Side-chain edits in a nanobody designed against a thioesterase

The starting design was a nanobody (VHH) of 117 residues, modelled against the strands and loops of a thioesterase from Alphaproteobacteria. None of these binders was made or tested, and all structures and binding effects are predictions. Numbering runs sequentially along each chain.

Target sequence: MPVLKVSGDFVTQEPGFYDENGTALAFFYYRNCDRASDIFLDTVGVGEQARREINRSTYSATANLVVADSVPQNTPLRFEICVTRIGGKSFGYRTQMFNAANDTCYATYDSVAVCMDMTGPTPIPLPDDVRDQLGNYML

Starting binder: DVQLVESGGGVVQPGGSLRLSCVASGYSVSKLLMGWYRQAPGKEREKVAHIQPGGRTEYADSAKGRFTISRDESKNTVYLQMNSLRPEDTAAYYCRALNLVEIEDYWGQGTLVTVSS

In silico complex, binder last:
Amino acid sequence: MPVLKVSGDFVTQEPGFYDENGTALAFFYYRNCDRASDIFLDTVGVGEQARREINRSTYSATANLVVADSVPQNTPLRFEICVTRIGGKSFGYRTQMFNAANDTCYATYDSVAVCMDMTGPTPIPLPDDVRDQLGNYML
Amino acid sequence: DVQLVESGGGVVQPGGSLRLSCVASGYSVSKLLMGWYRQAPGKEREKVAHIQPGGRTEYADSAKGRFTISRDESKNTVYLQMNSLRPEDTAAYYCRALNLVEIEDYWGQGTLVTVSS
């Protein structure tokens, strides 16, 4: 599978991650999937570095989260990201949240991103370098 | 089809305030990237401020601390509150909407702001 694997410290606690019964809330999933997705976006040339250096970034057109299971507190996580679609100015990608030690999938986060020249901001055609990088992860 | 109608422009003295309004029809402002742009005579149109569908705002350096973009979903309206106005803020101000799903861009007709000493 042509996926980007992301591991790291995803155990940082934030207000709103868990309810009073220890059940993971939607914010937990969105926040951590966004963090993993940011690493992927940087890898393909439309993340924080590109925004800072050449005013190239993305805006989200759509996002969809499906939660399959609650994540116990202090569970080590890993993520797998793949590209689901490559368009003219946009692309789709899927971020899946797994237990770091096994194949338990906790959530799937599907996004469509629009490539932007931030000086407008204006949608632009995917640059060739970005398109090539996205191809490395195309499902 | 999105239509945008600006209002609130006028003549003010330096240091004064104005609030520009942009009434949208055809689509909810909460689902669009909404922004304000301006064009002074002889200059290129430039970004002033924008607000993303999720509510995050950004400002040009020239606007930070003086201008505030906001929206009122019940009136389907986006505002630009302009305080501490300076002669260099004199321009035609345009409302912009960008539909990120359809990748479609819409502009208003503009409203004139004149800051004269």

The binder's CDR3 laid L100, V101 and I103 over a patch formed by the target's strand residues Y59, A61 and V114 and loop residue K89. Binder residues L33, H50 and Q52 also gathered around target Y59. Along a target loop, the binder's Y37 and R96 hydrogen-bonded to the backbone of G120 and P121, respectively, while its L98 and I103 rested on P123. Binder E58 formed a salt bridge with target R51, in a helix.

Each variant was made from the reference, the best design so far, and compared with it.

The first variant, L98I+L100Q, changed the CDR3 leucines that touched target P123 (L98) and target Y59, A61 and V114 (L100). The pair was expected to lower affinity sharply. No reliable pose emerged, so new contacts could not be assigned. Glutamine may have been too polar for the greasy patch under position 100.

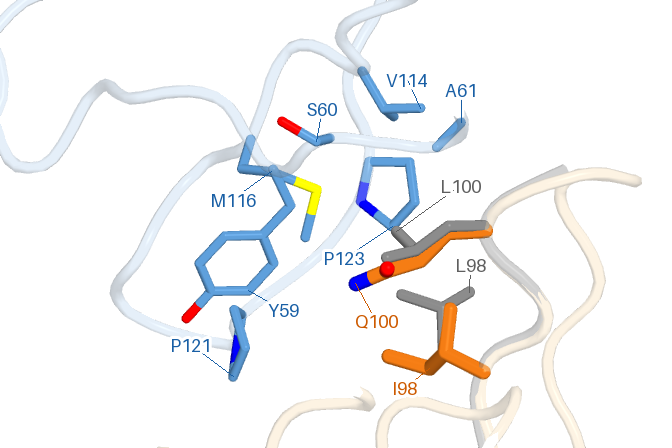
L98I+L100Q laid onto the reference pose near target Y59, A61, V114 and P123, with old side chains gray, new ones orange and target residues blue. Throughout, dashed lines are the polar contacts of just the one model drawn; some don't hold up in repeat predictions, and the text doesn't count them.

R96Y+I103V replaced the arginine bonded to the target's P121 backbone and the isoleucine lying on target K89, V114 and P123. Against the reference, it ranked far lower for predicted binding. Its placement was uncertain. Tyrosine lacks arginine's flexible reach and valine is shorter than isoleucine, so either contact could have suffered.

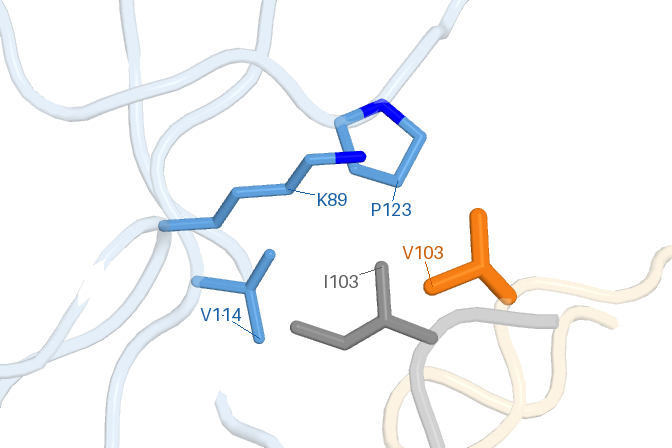
I103V beside target K89, V114 and P123.

K31L+P53I altered positions in CDR1 and CDR2 that had no lasting contact with the target. It amounted to a large downgrade in predicted binding, with no dependable pose. The contacts did not explain this, although removing a proline can change a loop's shape.

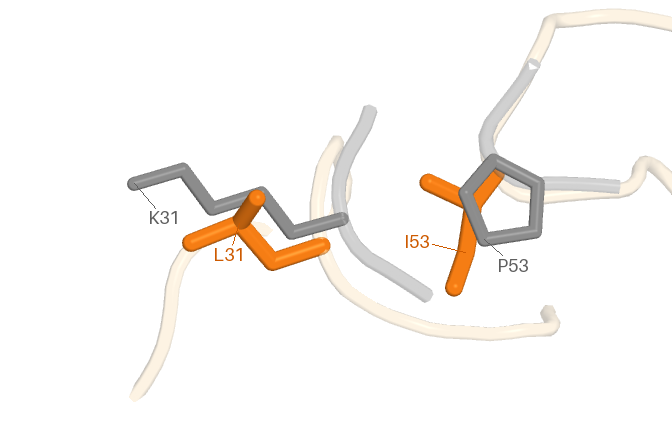
K31L+P53I, with no target residue close enough to be drawn.

L98F+L100F put aromatic rings in place of the leucines on target P123 and on target Y59, A61 and V114. Modelled association was strongly disfavored relative to the reference, and the binder found no convincing position. Both side chains remained hydrophobic, which suggested that size or shape mattered too.

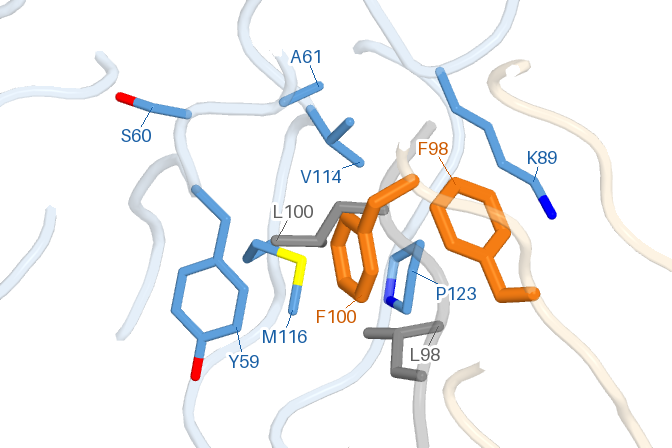
L98F+L100F near target Y59, A61, V114 and P123.

H50Y+L98I changed the CDR2 histidine that hydrogen-bonded to target Y59 and touched P121, along with the leucine on target P123. These edits were expected to raise affinity, and the variant became the reference. Binder Y50 kept both interactions and also packed against Y59, while I98 stayed on P123. Elsewhere, binder K47 gained a hydrogen bond to the target's M118 backbone, and binder R96 gained one to target T122. The larger ring may have filled the space better, though neither edit was tested alone. Since L98I was tolerated here, L100Q became the likelier cause of the first variant's decline.

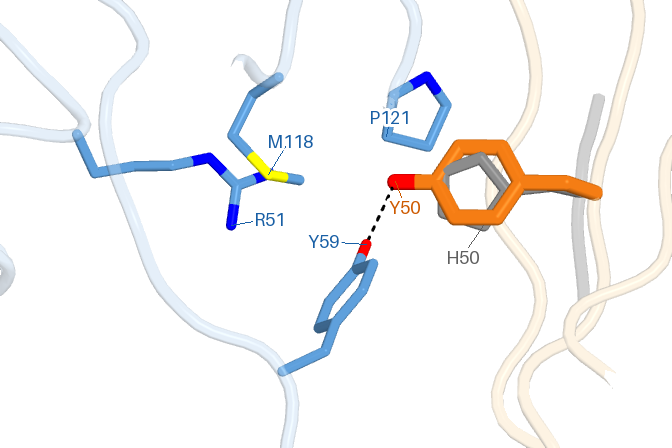
H50Y among target R51, Y59, M118 and P121.

L33V+R96V shortened the CDR1 leucine on target Y59 and the arginine now bonded to target P121 and T122. The variant ranked far below the reference for predicted binding and could not be placed with confidence. A valine side chain cannot form hydrogen bonds at position 96, and at 33 it may have fallen short of the target's ring.

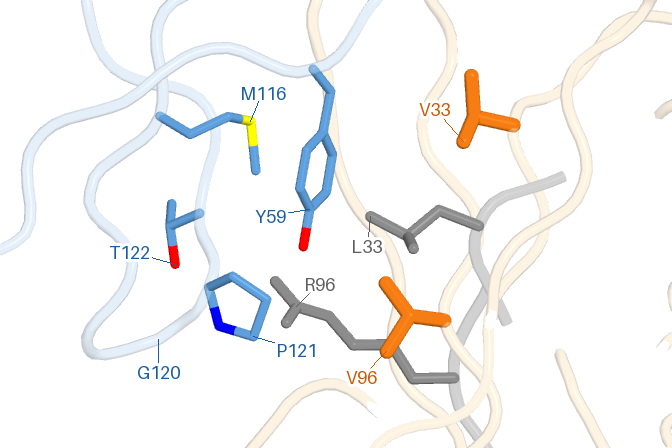
L33V+R96V near target Y59, P121 and T122.

R96Y+L100I exchanged the same arginine and the leucine on target Y59, A61 and V114. This was a major downgrade in computed binding, leaving the pose unresolved. Isoleucine matches leucine in size but branches nearer the backbone, which may have spoiled the fit. Losing the arginine could equally have been responsible.

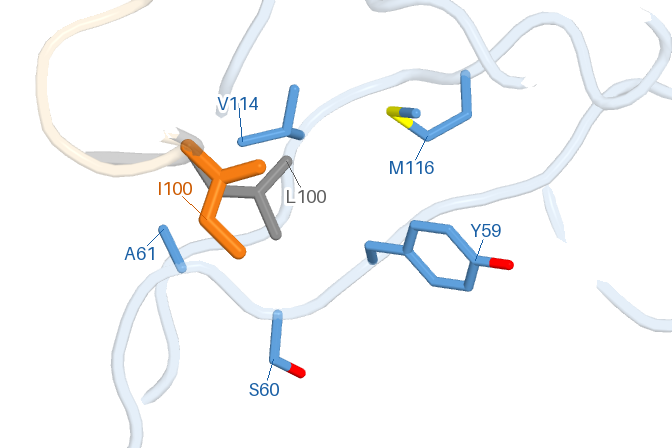
L100I laid onto the reference pose near target Y59, A61 and V114.

L33R+Y50P replaced two binder residues that packed on target Y59, with Y50 also hydrogen-bonding to it and touching P121. Association was predicted to be far less favorable than for the reference. No trustworthy complex resulted. Arginine brought charge to a nonpolar contact, and proline removed the ring and hydroxyl and may have distorted the binder's strand.

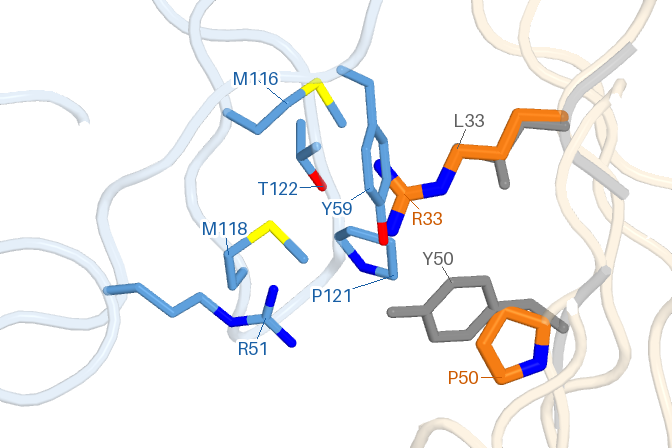
L33R+Y50P laid onto the reference pose near target R51, Y59 and P121.

Y50D+I103M changed the tyrosine against target Y59 and P121 and the isoleucine on target K89, V114 and P123. The pair was expected to weaken binding greatly, and the docking remained uncertain. Aspartate was probably too short and too charged to replace a ring, while methionine's flexibility may have made for looser packing.

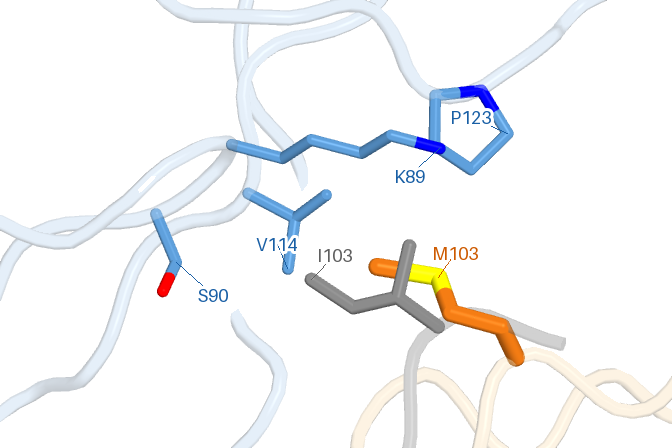
I103M beside target K89, S90, V114 and P123.

Y50P+L100Y edited that tyrosine together with the leucine on target Y59, A61 and V114. In predicted binding it ranked well below the reference, without a credible pose. Proline again stripped position 50 of its ring, and tyrosine may have crowded the site at 100.

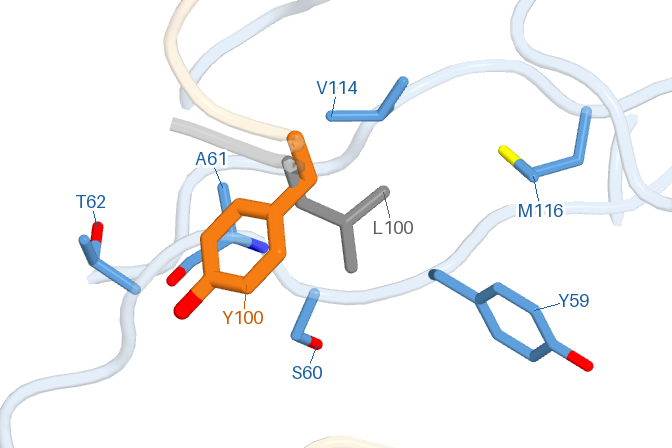
L100Y laid onto the reference pose near target Y59, A61, T62 and V114.

R96L+L100R swapped the arginine bonded to target P121 and T122 with the leucine on target Y59, A61 and V114. The exchange was a steep downgrade in modelled binding, and no clear binding mode appeared. It plausibly mismatched both sites, offering a hydrocarbon to hydrogen-bond partners and a charge to a hydrophobic surface.

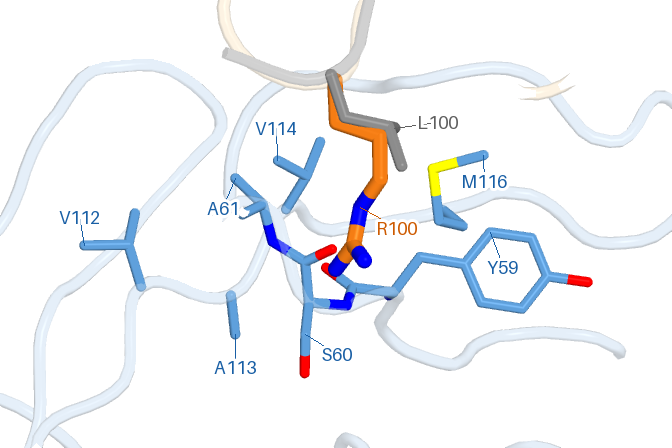
L100R laid onto the reference pose near target Y59, A61, V114 and M116.

R96F+L100F placed phenylalanine at those same two contacts. Predicted association was heavily disfavored relative to the reference, again with no reliable placement. A phenyl ring cannot supply arginine's hydrogen bonds, and it may have been too bulky at 100.

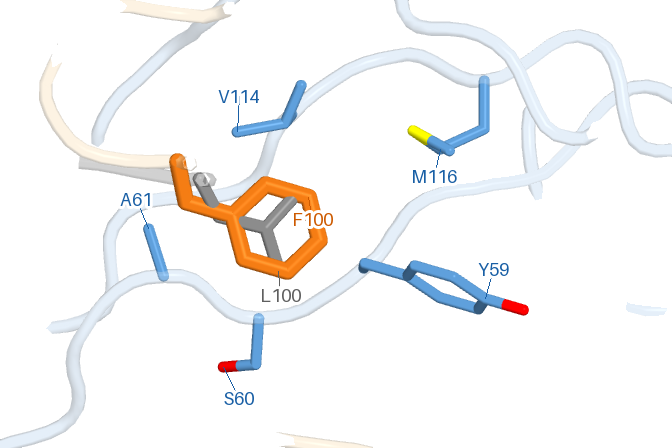
L100F beside target Y59, A61, V114 and M116.

Q52E+E102L changed a CDR2 glutamine that packed on target Y59 and a CDR3 glutamate with no steady target contact. The edits were expected to raise affinity, and this variant became the reference. Binder E52 kept the packing and added a hydrogen bond to Y59, while L102 made no lasting contact. The salt bridge from binder E58 to target R51 disappeared. A carboxylate is a good acceptor for a tyrosine hydroxyl, which may explain the gain, but an indirect contribution from L102 could not be excluded.

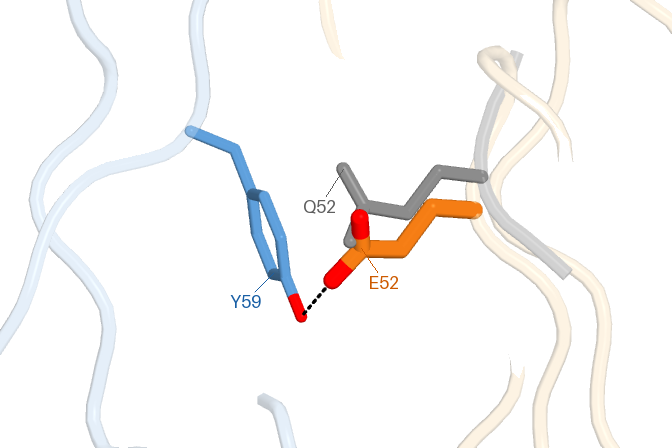
Q52E beside target Y59.

Y50T+L100V shortened the tyrosine that bonded to target Y59 and touched P121, and the leucine then resting on target Y59 and V114. Against the new reference it ranked much lower for predicted binding. Its pose was indeterminate. Threonine retained a hydroxyl but probably lacked the reach, and valine may have left a gap.

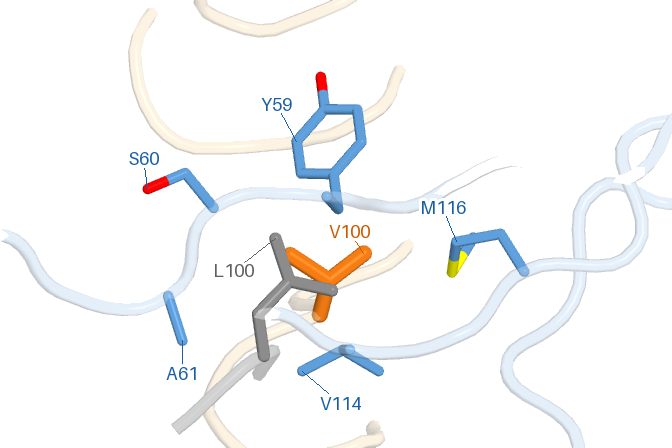
L100V near target Y59, A61 and V114.

E52W+I103D replaced the glutamate bonded to target Y59 and the isoleucine on target K89, V114 and P123. The result was a severe downgrade in predicted binding, with no well-defined complex. Tryptophan removed the acceptor at 52. Aspartate might in principle have paired with target K89, but it was a poor chemical match for the neighboring valine and proline.

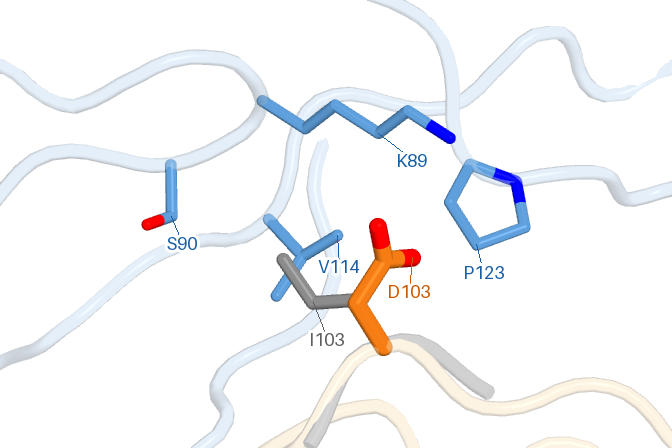
I103D laid onto the reference pose near target K89, S90, V114 and P123.

Y50W+L100V enlarged the ring against target Y59 and P121 and trimmed the leucine on target Y59 and V114. Computed association was far less favorable than for the reference, and the binder's position was doubtful. Tryptophan may have been too large, but L100V, shared with an earlier variant, could also have accounted for the drop.

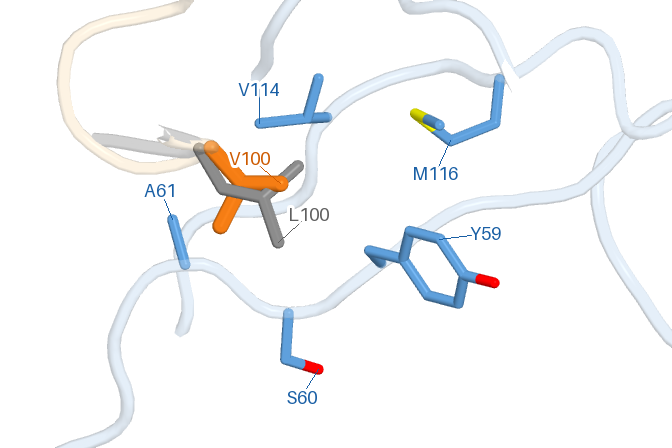
L100V near target Y59, S60, A61, V114 and M116.

I98L+E104K restored the original leucine at the contact with target P123 and reversed the charge of a CDR3 residue that had no steady target contact. The pair was expected to raise affinity and was carried forward as the reference. Binder L98 packed on P123, and K104 formed no persistent contact. Hydrogen bonds from binder K47 to target M118 and from binder R96 to target T122 were lost, so the contacts did not explain the gain. Removing negative charge may have suited this acid-rich target.

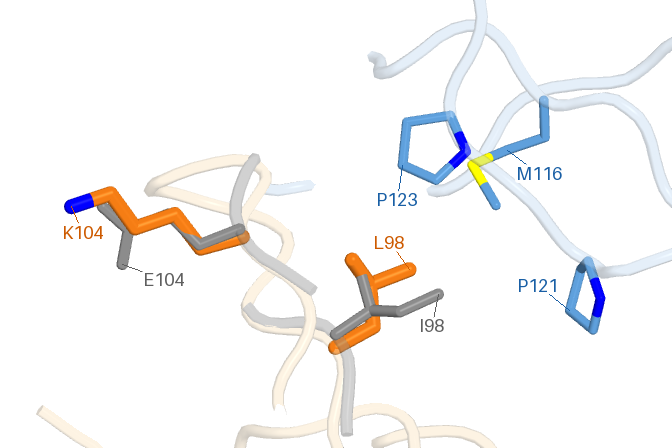
I98L+E104K near target M116, P121 and P123.

Y50H+E52L edited both binder residues that hydrogen-bonded to target Y59, where Y50 also touched P121. The variant ranked far lower than the reference for predicted binding. Binder H50 kept the hydrogen bond and the P121 contact, but L52 could only pack on Y59. Binder L33 also lost a contact with target P121, and binder K47 lost a bond to the target's T119 backbone. The missing acceptor at 52 was a plausible cause, although the smaller ring at 50 may have contributed.

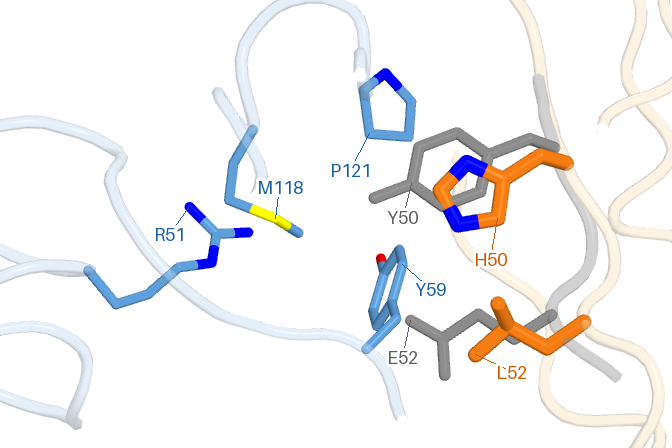
Y50H+E52L among target R51, Y59, M118 and P121.

The best design overall was the I98L+E104K variant, which differed from the start by H50Y+Q52E+E102L+E104K. It ranked far above the starting design for predicted binding, though confidence in its interface was only moderate.

Final binder: DVQLVESGGGVVQPGGSLRLSCVASGYSVSKLLMGWYRQAPGKEREKVAYIEPGGRTEYADSAKGRFTISRDESKNTVYLQMNSLRPEDTAAYYCRALNLVLIKDYWGQGTLVTVSS

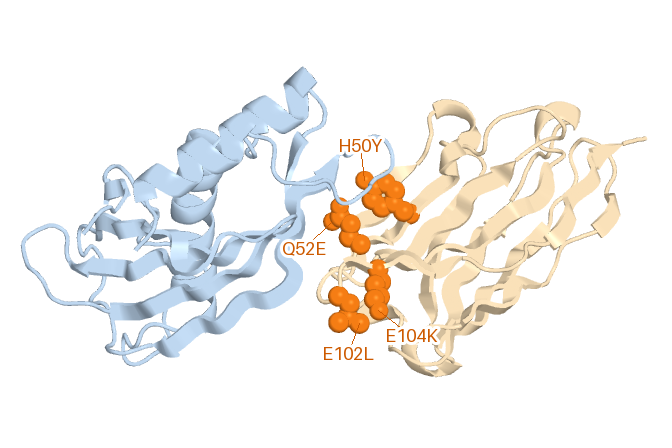
The whole final complex, with the target pale blue, the binder pale orange and the side chains that differ from the start as orange spheres.

The predictions favored a binder that surrounded target Y59 with both packing and hydrogen bonds, using leucine at 33, tyrosine at 50 and glutamate at 52. Over the target's A61, V114 and P123 they favored medium-sized aliphatic side chains: leucine at 100, valine at 101, isoleucine at 103, and leucine or isoleucine at 98. The backbone of the target's T119, G120 and P121 called for hydrogen-bond donors, supplied by binder K47, Y37 and R96, respectively. Leucine at 102 and lysine at 104 accompanied gains without steady target contacts. The salt bridge to target R51 appeared dispensable, although binder R56 ended up near that like charge, a possible liability.

Because edits came in pairs, no single substitution could be blamed with certainty. Still, every variant that replaced binder L33, R96, L100 or I103 fared far worse, as did every move away from Y50 or E52 and the joint change of K31 and P53. The predictions therefore favored keeping these residues and avoiding charge, extra bulk or shortened side chains over the target's hydrophobic patch.